Nanobody edits against an SRPBCC family protein

The site on this SRPBCC family protein from Actinomycetes is built largely from β-strands, with nonpolar side chains lying among charged ones. A binder has to cover the greasy parts without burying a charge that has no partner. The structures and outcomes described here all come from computation, and none has been measured.

Target sequence: MPEIARRRRTQPPPPHIVYQALIDPDRDPRRPWLILHEDEQRPEVAEMVEPALVVWTSIWPWRRDARIGFELSGSRRSSTTVCWILTVDDPVPDDETILRMRKRVNELINANLRSTFGQ

Starting nanobody (VHH): QWQLVESGGGLVQAGGSLRLSCTASGFTVSSFPMGWYRQTAGNEREWVAFIATFGIITYADSVKGRFTISRDNAKNTVYLQMNSLKPEDTAVYYCAAVLKRGRRTIAYWGQGTPVTVSS

Predicted structure:
Amino acid sequence: MPEIARRRRTQPPPPHIVYQALIDPDRDPRRPWLILHEDEQRPEVAEMVEPALVVWTSIWPWRRDARIGFELSGSRRSSTTVCWILTVDDPVPDDETILRMRKRVNELINANLRSTFGQ
Amino acid sequence: QWQLVESGGGLVQAGGSLRLSCTASGFTVSSFPMGWYRQTAGNEREWVAFIATFGIITYADSVKGRFTISRDNAKNTVYLQMNSLKPEDTAVYYCAAVLKRGRRTIAYWGQGTPVTVSS
């Protein structure tokens, strides 16, 4: 499956906490973060290896083959380096669509999810 | 019946290299996240490296840059190339296939292959 985007950023808590947030986004209903647009769908967890790996199904109903993989690294006492990788089947979307998809994953993970750990 | 057979372990001097192999039968290695755990005496198994079905790879911080996981679908085999070995890499190394069971996972394990790194 072609990779169309990736981004590596630090999240404050250790990997097991980030892992739990990704496999159960509603675990703390007082701090919702997986806020989807009306043209988006809730992802399912397709693959998981605690605490290192989570793979989501697509959030885009118009691109159901998309996958969002999360590589989680760090120790139990450290922050987590999260590398998310976005893949699709052929044909790949045009560049404008890729940028919009990348922006949405950034918003969900690097802004929304991150803010739940700072509050 | 599913089976994983590890090989390639042994005694090596610090700074040396080993390649571990894990051959599967009863299933295809590309169908599940595959990877390696290791265990020292008196401790729980710790994850080392994993490759997802769509190819995302993750490494524990302690081995990043020194170890490389790969998959050969024609041989139904997963490899762990271990370079720049250190005495703290001494452990029994286990191949695993990881299956999702609801919100939990189970791992199918091989028998383990011991690795000793002398100083």
């Amino acid at each position: 499956m072609p990779e169309i985007a990736r981004r590596r950023r630090t999240q404050p808590p250790p990997p097991h906490i980030v892992y739990q947030a990704l496999i159960d986004p509603d675990r703390d209903p007082r701090r919702p973060w997986l806020i989807l647009h009306e043209d988006e769908q809730r992802p399912e967890v397709a693959e998981m290896v605690e605490p290192a790996l989570v793979v989501w199904t697509s959030i885009w109903p118009w691109r159901r083959d998309a996958r969002i993989g999360f590589e989680l690294s760090g120790s139990r006492r450290s922050s987590t380096t999260v590398c998310w990788i976005l893949t699709v089947d052929d044909p790949v979307p045009d560049d404008e669509t890729i940028l919009r998809m990348r922006k949405r994953v950034n918003e969900l993970i690097n802004a929304n999810l991150r803010s739940t750990f700072g509050q | 019946q599913w089976q994983l057979v590890e090989s390639g372990g042994g005694l090596v001097q610090a700074g040396g290299s080993l390649r571990l192999s894990c051959t599967a039968s009863g299933f295809t290695v590309s169908s599940f996240p595959m990877g390696w755990y290791r265990q020292t005496a008196g401790n729980e198994r710790e994850w080392v490296a994993f490759i997802a079905t769509f190819g995302i790879i993750t490494y524990a911080d302690s081995v990043k840059g020194r170890f490389t996981i790969s998959r050969d679908n024609a041989k139904n085999t997963v490899y762990l190339q271990m370079n720049s070995l250190k005495p703290e890499d001494t452990a029994v190394y286990y191949c695993a296939a990881v299956l999702k069971r609801g919100r939990r996972t189970i791992a199918y394990w091989g028998q383990g292959t011991p690795v000793t790194v002398s100083s």

Residues are numbered sequentially along each chain, not by an antibody scheme. Each round edits the running best and is compared with it.

Round 1 makes I56L in CDR2 and R104S in CDR3. Ile56 rests against the target's Leu53, Gly69 and Ile85, while Arg104 only grazes target Met48. The pair is expected to help, and both edits enter the running best. Leu56 and Ser104 keep the same partners, so the contacts neither explain the gain nor show which edit supplies it.

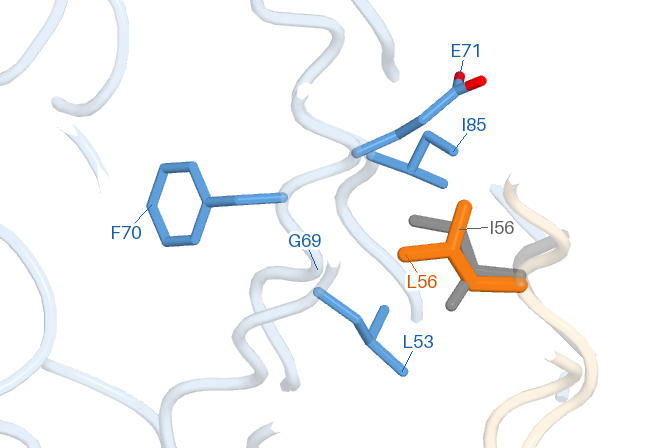
I56L, with the old side chain in gray, the new one in orange and target residues, including Leu53, Gly69 and Ile85, in blue. In every panel, a dashed line is a polar contact in that particular model; the discussion ignores those that don't recur across predictions.

Round 2 combines F50E in CDR2 with V98I in CDR3. Phe50 and Val98 both lie against target Val49. These edits are expected to hurt badly and are dropped. The variant has no reliably predicted pose. A carboxylate beside nonpolar Val49 is a plausible cause, though the larger isoleucine could also crowd it.

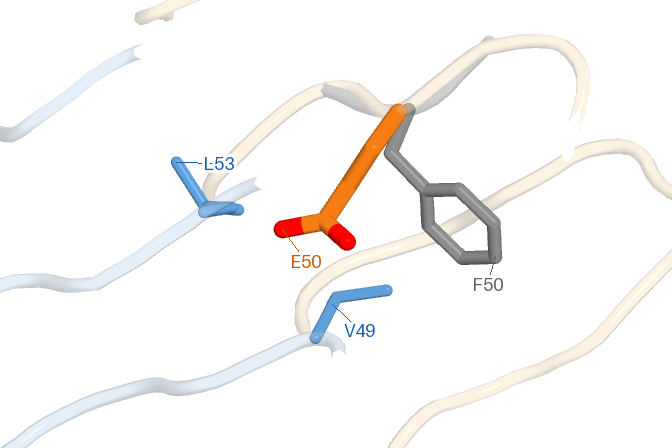
F50E laid onto the earlier design's pose, with target Val49 and Leu53.

Round 3 tries T105H in CDR3, where threonine contacts target Met48. The edit is expected to hurt severely, so Thr105 stays. The complex cannot be modelled with confidence, leaving only the guess that the larger ring fits poorly in this version of the binder.

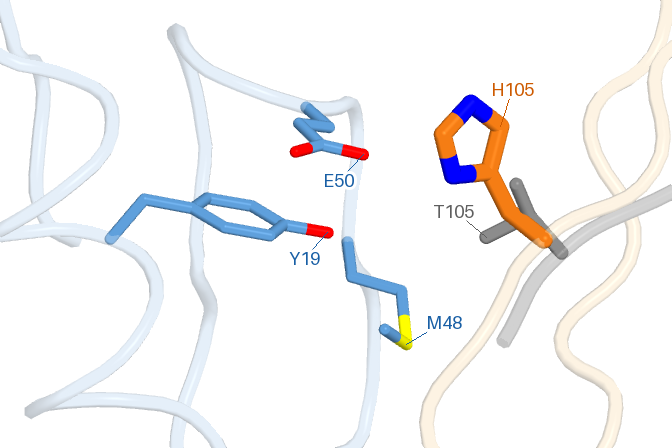
T105H with target Tyr19, Met48 and Glu50.

Round 4 makes T53Y in CDR2. Thr53 sits against target Glu47 and hydrogen-bonds to it through both backbone and side chain. Tyrosine is expected to hurt and is not kept. It retains the packing and backbone bond, but the side-chain bond disappears, and the binder's Phe54 loses target Thr87. The tyrosine hydroxyl probably lies too far out to replace threonine's.

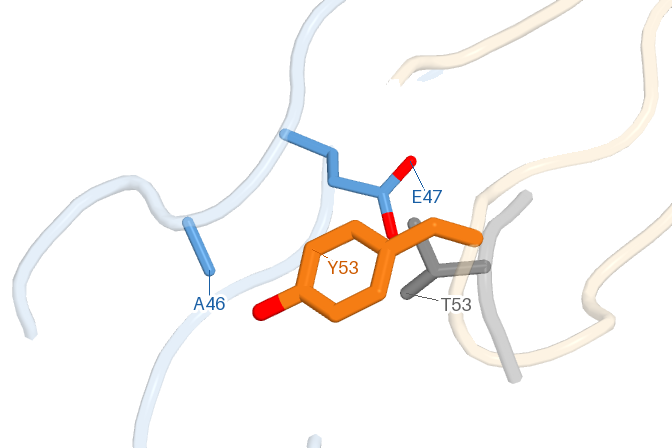
T53Y with target Ala46 and Glu47.

Round 5 tests R103L in CDR3, where arginine forms a salt bridge with target Asp24. Little change is expected, and the running best keeps Arg103. Leucine only brushes the target's Ile23, Asp24 and Met48. The bridge therefore seems to be worth little, as is common for ion pairs exposed to water.

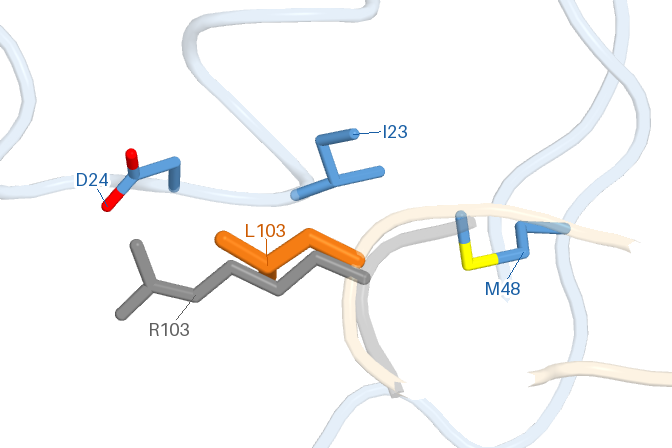
R103L with target Ile23, Asp24 and Met48.

Round 6 makes L56D, at the leucine covering target Leu53, Gly69 and Ile85. Aspartate is expected to hurt greatly, and Leu56 remains. No dependable pose emerges. This patch accepts both isoleucine and leucine, so the likely problem is the cost of stripping water from a short, charged side chain against a nonpolar surface.

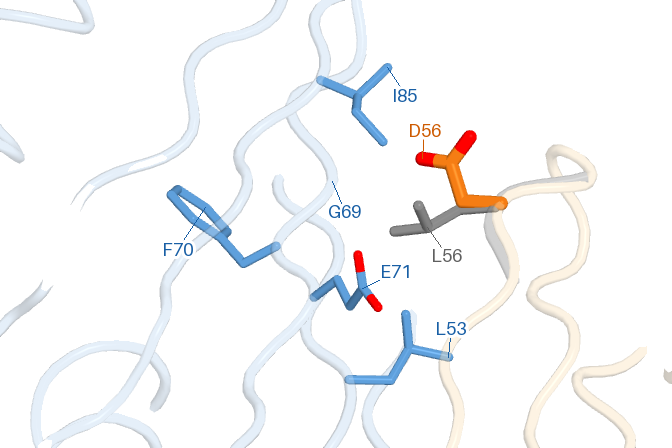
L56D laid onto the earlier design's pose, near target Leu53, Gly69, Glu71 and Ile85.

Round 7 introduces T58I in CDR2, where threonine touches the target's Ala52 and Glu71. This is expected to help and is carried forward. Ile58 keeps both partners and takes over target Leu53 from the binder's Leu56, while framework Glu44 gains a salt bridge to target Arg76. A larger, wholly nonpolar side chain probably covers this stretch of strand better.

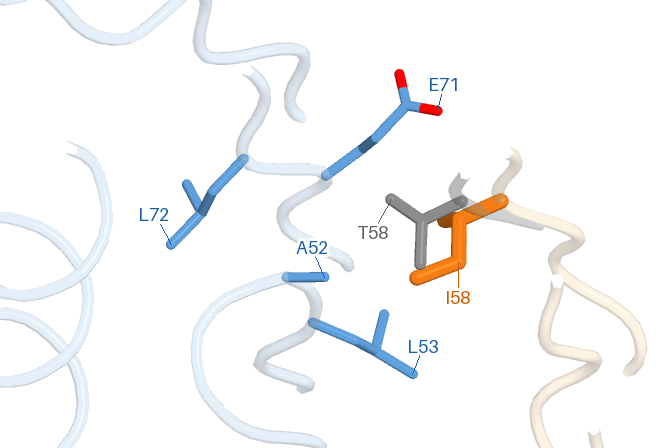
T58I with target Ala52, Leu53, Glu71 and Leu72.

Round 8 applies R101G to a CDR3 arginine that has no lasting contact with the target. The edit is expected to hurt and is set aside. Gly101 has no steady partner either. Elsewhere, the bridge from binder Glu44 to target Arg76 is lost, as is a like-charge approach between binder Lys64 and target Arg8. Glycine may loosen the loop, although the contacts do not establish that.

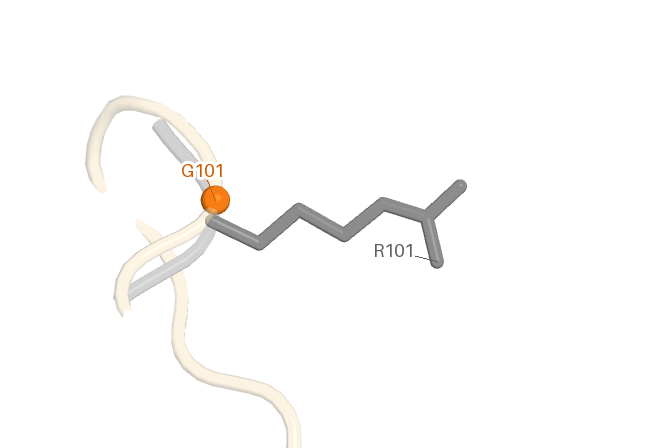
R101G, with no target residue close enough to draw.

Round 9 pairs K100F with R103L in CDR3. Lys100 lies along target Val45 and Met48, and Arg103 touches and bridges to target Asp24. The pair is expected to make little difference, and neither edit is kept. Phe100 meets target Ala46, Glu47 and Met48, and Leu103 meets target Ile23, Val45 and Met48. The binder's Trp47, Phe50 and Phe54 gain contacts while its Pro33, Glu44 and Leu56 lose some, so the shifts may cancel.

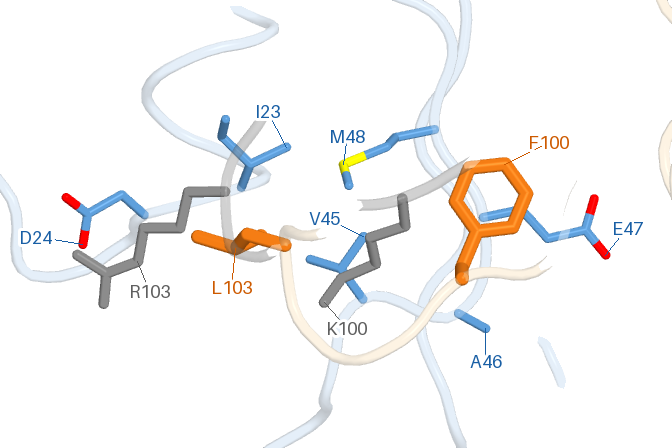
K100F and R103L with target Ile23, Asp24 and Val45 through Met48.

Round 10 makes P33V in CDR1, where proline rests on target Glu47 and Val49. Valine is expected to help and joins the running best. Its partners are the same, so the contacts give no explanation. Release from proline's backbone constraint is one possibility.

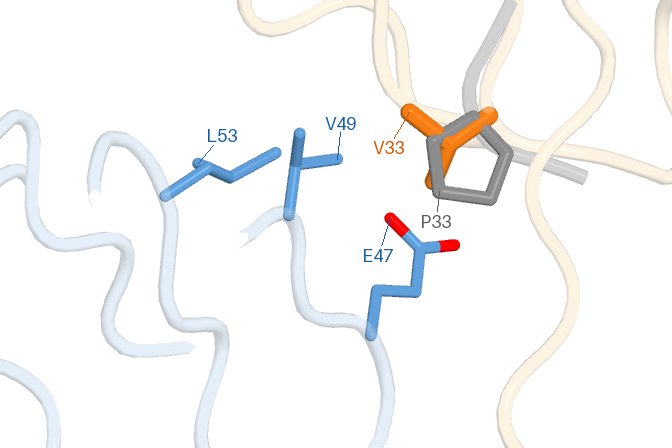
P33V with target Glu47, Val49 and Leu53.

Round 11 combines A52V and I57Y in CDR2. The binder's Ala52 just reaches target Glu47, and its Ile57 has no steady partner. Together the edits are expected to hurt badly, and both are discarded. Val52 presses on target Leu53 and Tyr57 skims target Glu71, but the binder's Val33 and Val98 lose target Val49, and its Ile58 loses target Ala52. Added bulk may displace these neighbours, though neither edit can be blamed alone.

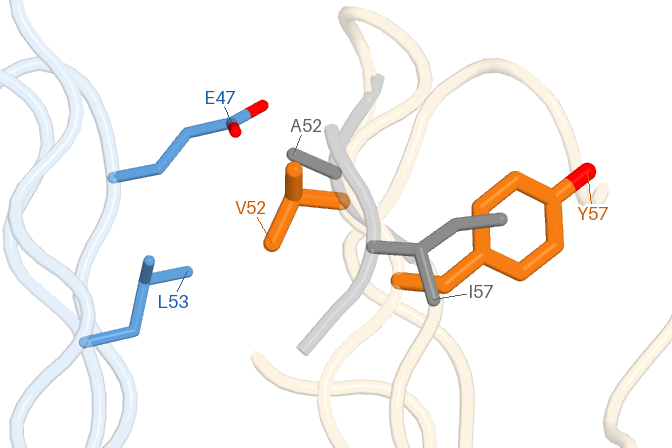
A52V and I57Y with target Glu47 and Leu53.

Round 12 returns to T105H, now with Val33 and Ile58 in the binder. Thr105 still lies against target Met48. The edit is expected to hurt, and threonine is retained. His105 contacts target Met48 and Glu50, but the binder's Val33 loses target Val49, suggesting that fitting the ring here costs packing elsewhere.

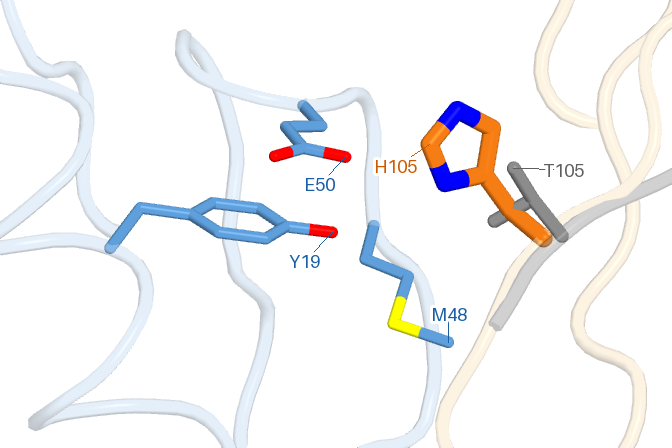
T105H with target Tyr19, Met48 and Glu50.

Round 13 repeats R101G, with Arg101 still lacking a steady target contact. Again it is expected to hurt, and arginine stays. Gly101 makes only a glancing contact with target Met48. The repeated result is consistent with an indirect role for arginine, perhaps in shaping CDR3.

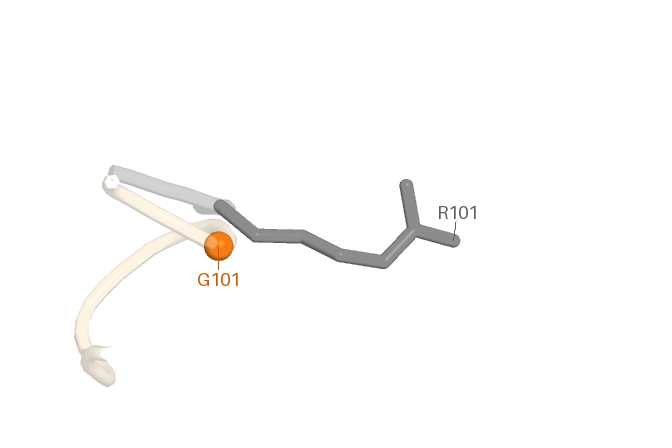
R101G, with no target residue near enough to show.

Round 14 makes I57T, at a CDR2 isoleucine with no persistent target contact. Threonine is expected to help and becomes part of the running best. It also has no steady partner, so the contacts leave the gain unexplained. It may keep the β-branching that suits a strand while tolerating water better.

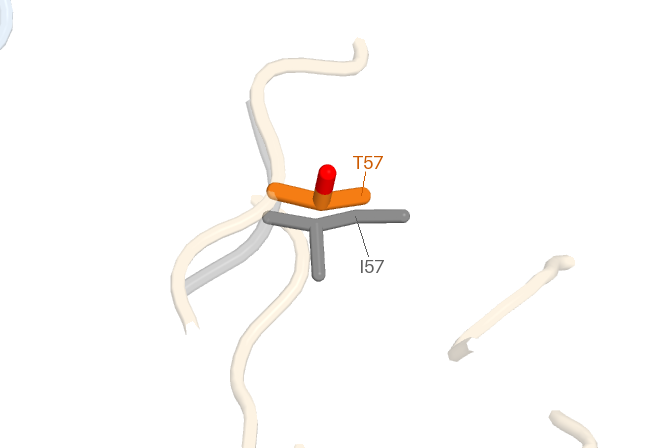
I57T, with no target residue close enough to draw.

Round 15 tries R103Y, replacing the arginine bridged to target Asp24. This edit is expected to hurt and is left behind. Tyr103 lies against target Ile23 and Asp24. Since leucine gives up the same bridge at no evident cost, the bulky, rigid ring is the likelier cause.

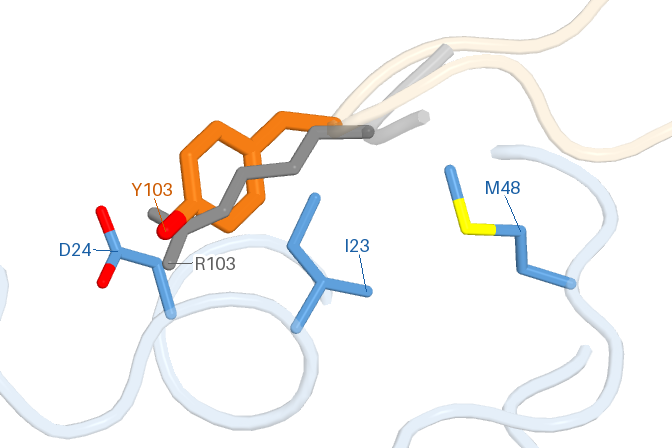
R103Y with target Ile23, Asp24 and Met48.

Round 16 revisits R103L, with Arg103 still paired to target Asp24. It is expected neither to help nor to hurt appreciably, and the running best stands. Leucine again lightly touches target Ile23, Asp24 and Met48, supporting the view that the bridge is dispensable.

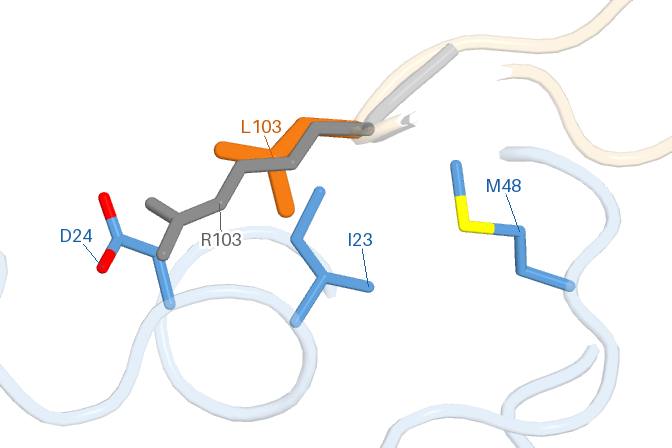
R103L with target Ile23, Asp24 and Met48.

Round 17 combines R103L, T105H and A107I in CDR3. Arg103 bridges to target Asp24, Thr105 contacts target Met48, and Ala107 has no steady partner. The combination is expected to help, and all three edits are kept. Leu103 settles on target Ile23, while His105 lies against target Met48 and Val49 and hydrogen-bonds to the backbone of target Glu50. Ile107 makes no lasting contact, and the binder's Phe50 gains target Ala52. The edits may together reshape the loop so that histidine fits. However, A107I is never tested alone, and the earlier histidine variants also lack Thr57, so no single edit earns the credit.

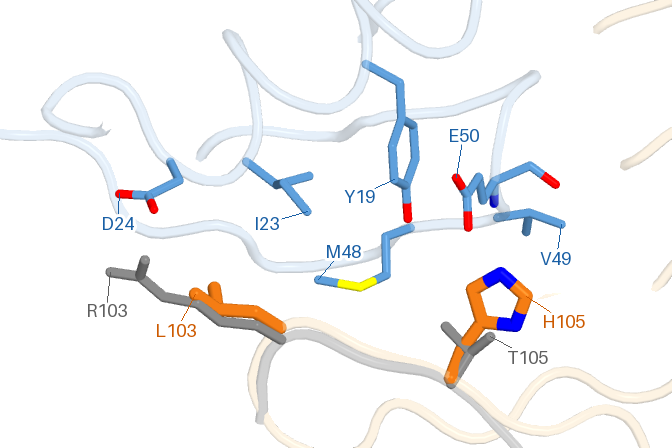
T105H and R103L with target Tyr19, Ile23, Asp24, Met48, Val49 and Glu50.

The best design overall carries P33V, I56L, I57T, T58I, R103L, R104S, T105H and A107I. It is predicted to be far better than the start, and its interface is modelled with confidence.

Final sequence: QWQLVESGGGLVQAGGSLRLSCTASGFTVSSFVMGWYRQTAGNEREWVAFIATFGLTIYADSVKGRFTISRDNAKNTVYLQMNSLKPEDTAVYYCAAVLKRGLSHIIYWGQGTPVTVSS

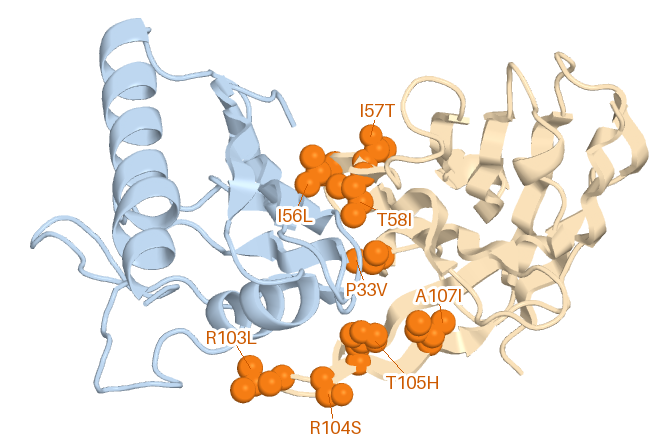
The whole final complex, with the target in pale blue, the binder in pale orange and side chains that differ from the start as orange spheres.

The predictions favor a binder that covers this target's strands with well-fitted nonpolar side chains. The binder's Val33, Phe50 and Val98 gather around target Val49, its Leu56 covers target Ile85, and its Ile58 spans target Ala52, Leu53 and Glu71. Its Phe54, never edited, reaches a patch that includes target Val55 and Thr87. Polar groups are favored where they can reach a partner, as binder Thr53 does with target Glu47. In CDR3, position 100 covers target Met48, position 103 accepts arginine or leucine, and His105 is favored only alongside Leu103 and Ile107. Away from direct contact, the preference is for threonine over isoleucine at binder position 57 and arginine over glycine at 101. The predictions argue against aspartate at 56, tyrosine at 53 or 103, and the pairs F50E with V98I and A52V with I57Y, which bring charge or extra bulk to the central nonpolar patch.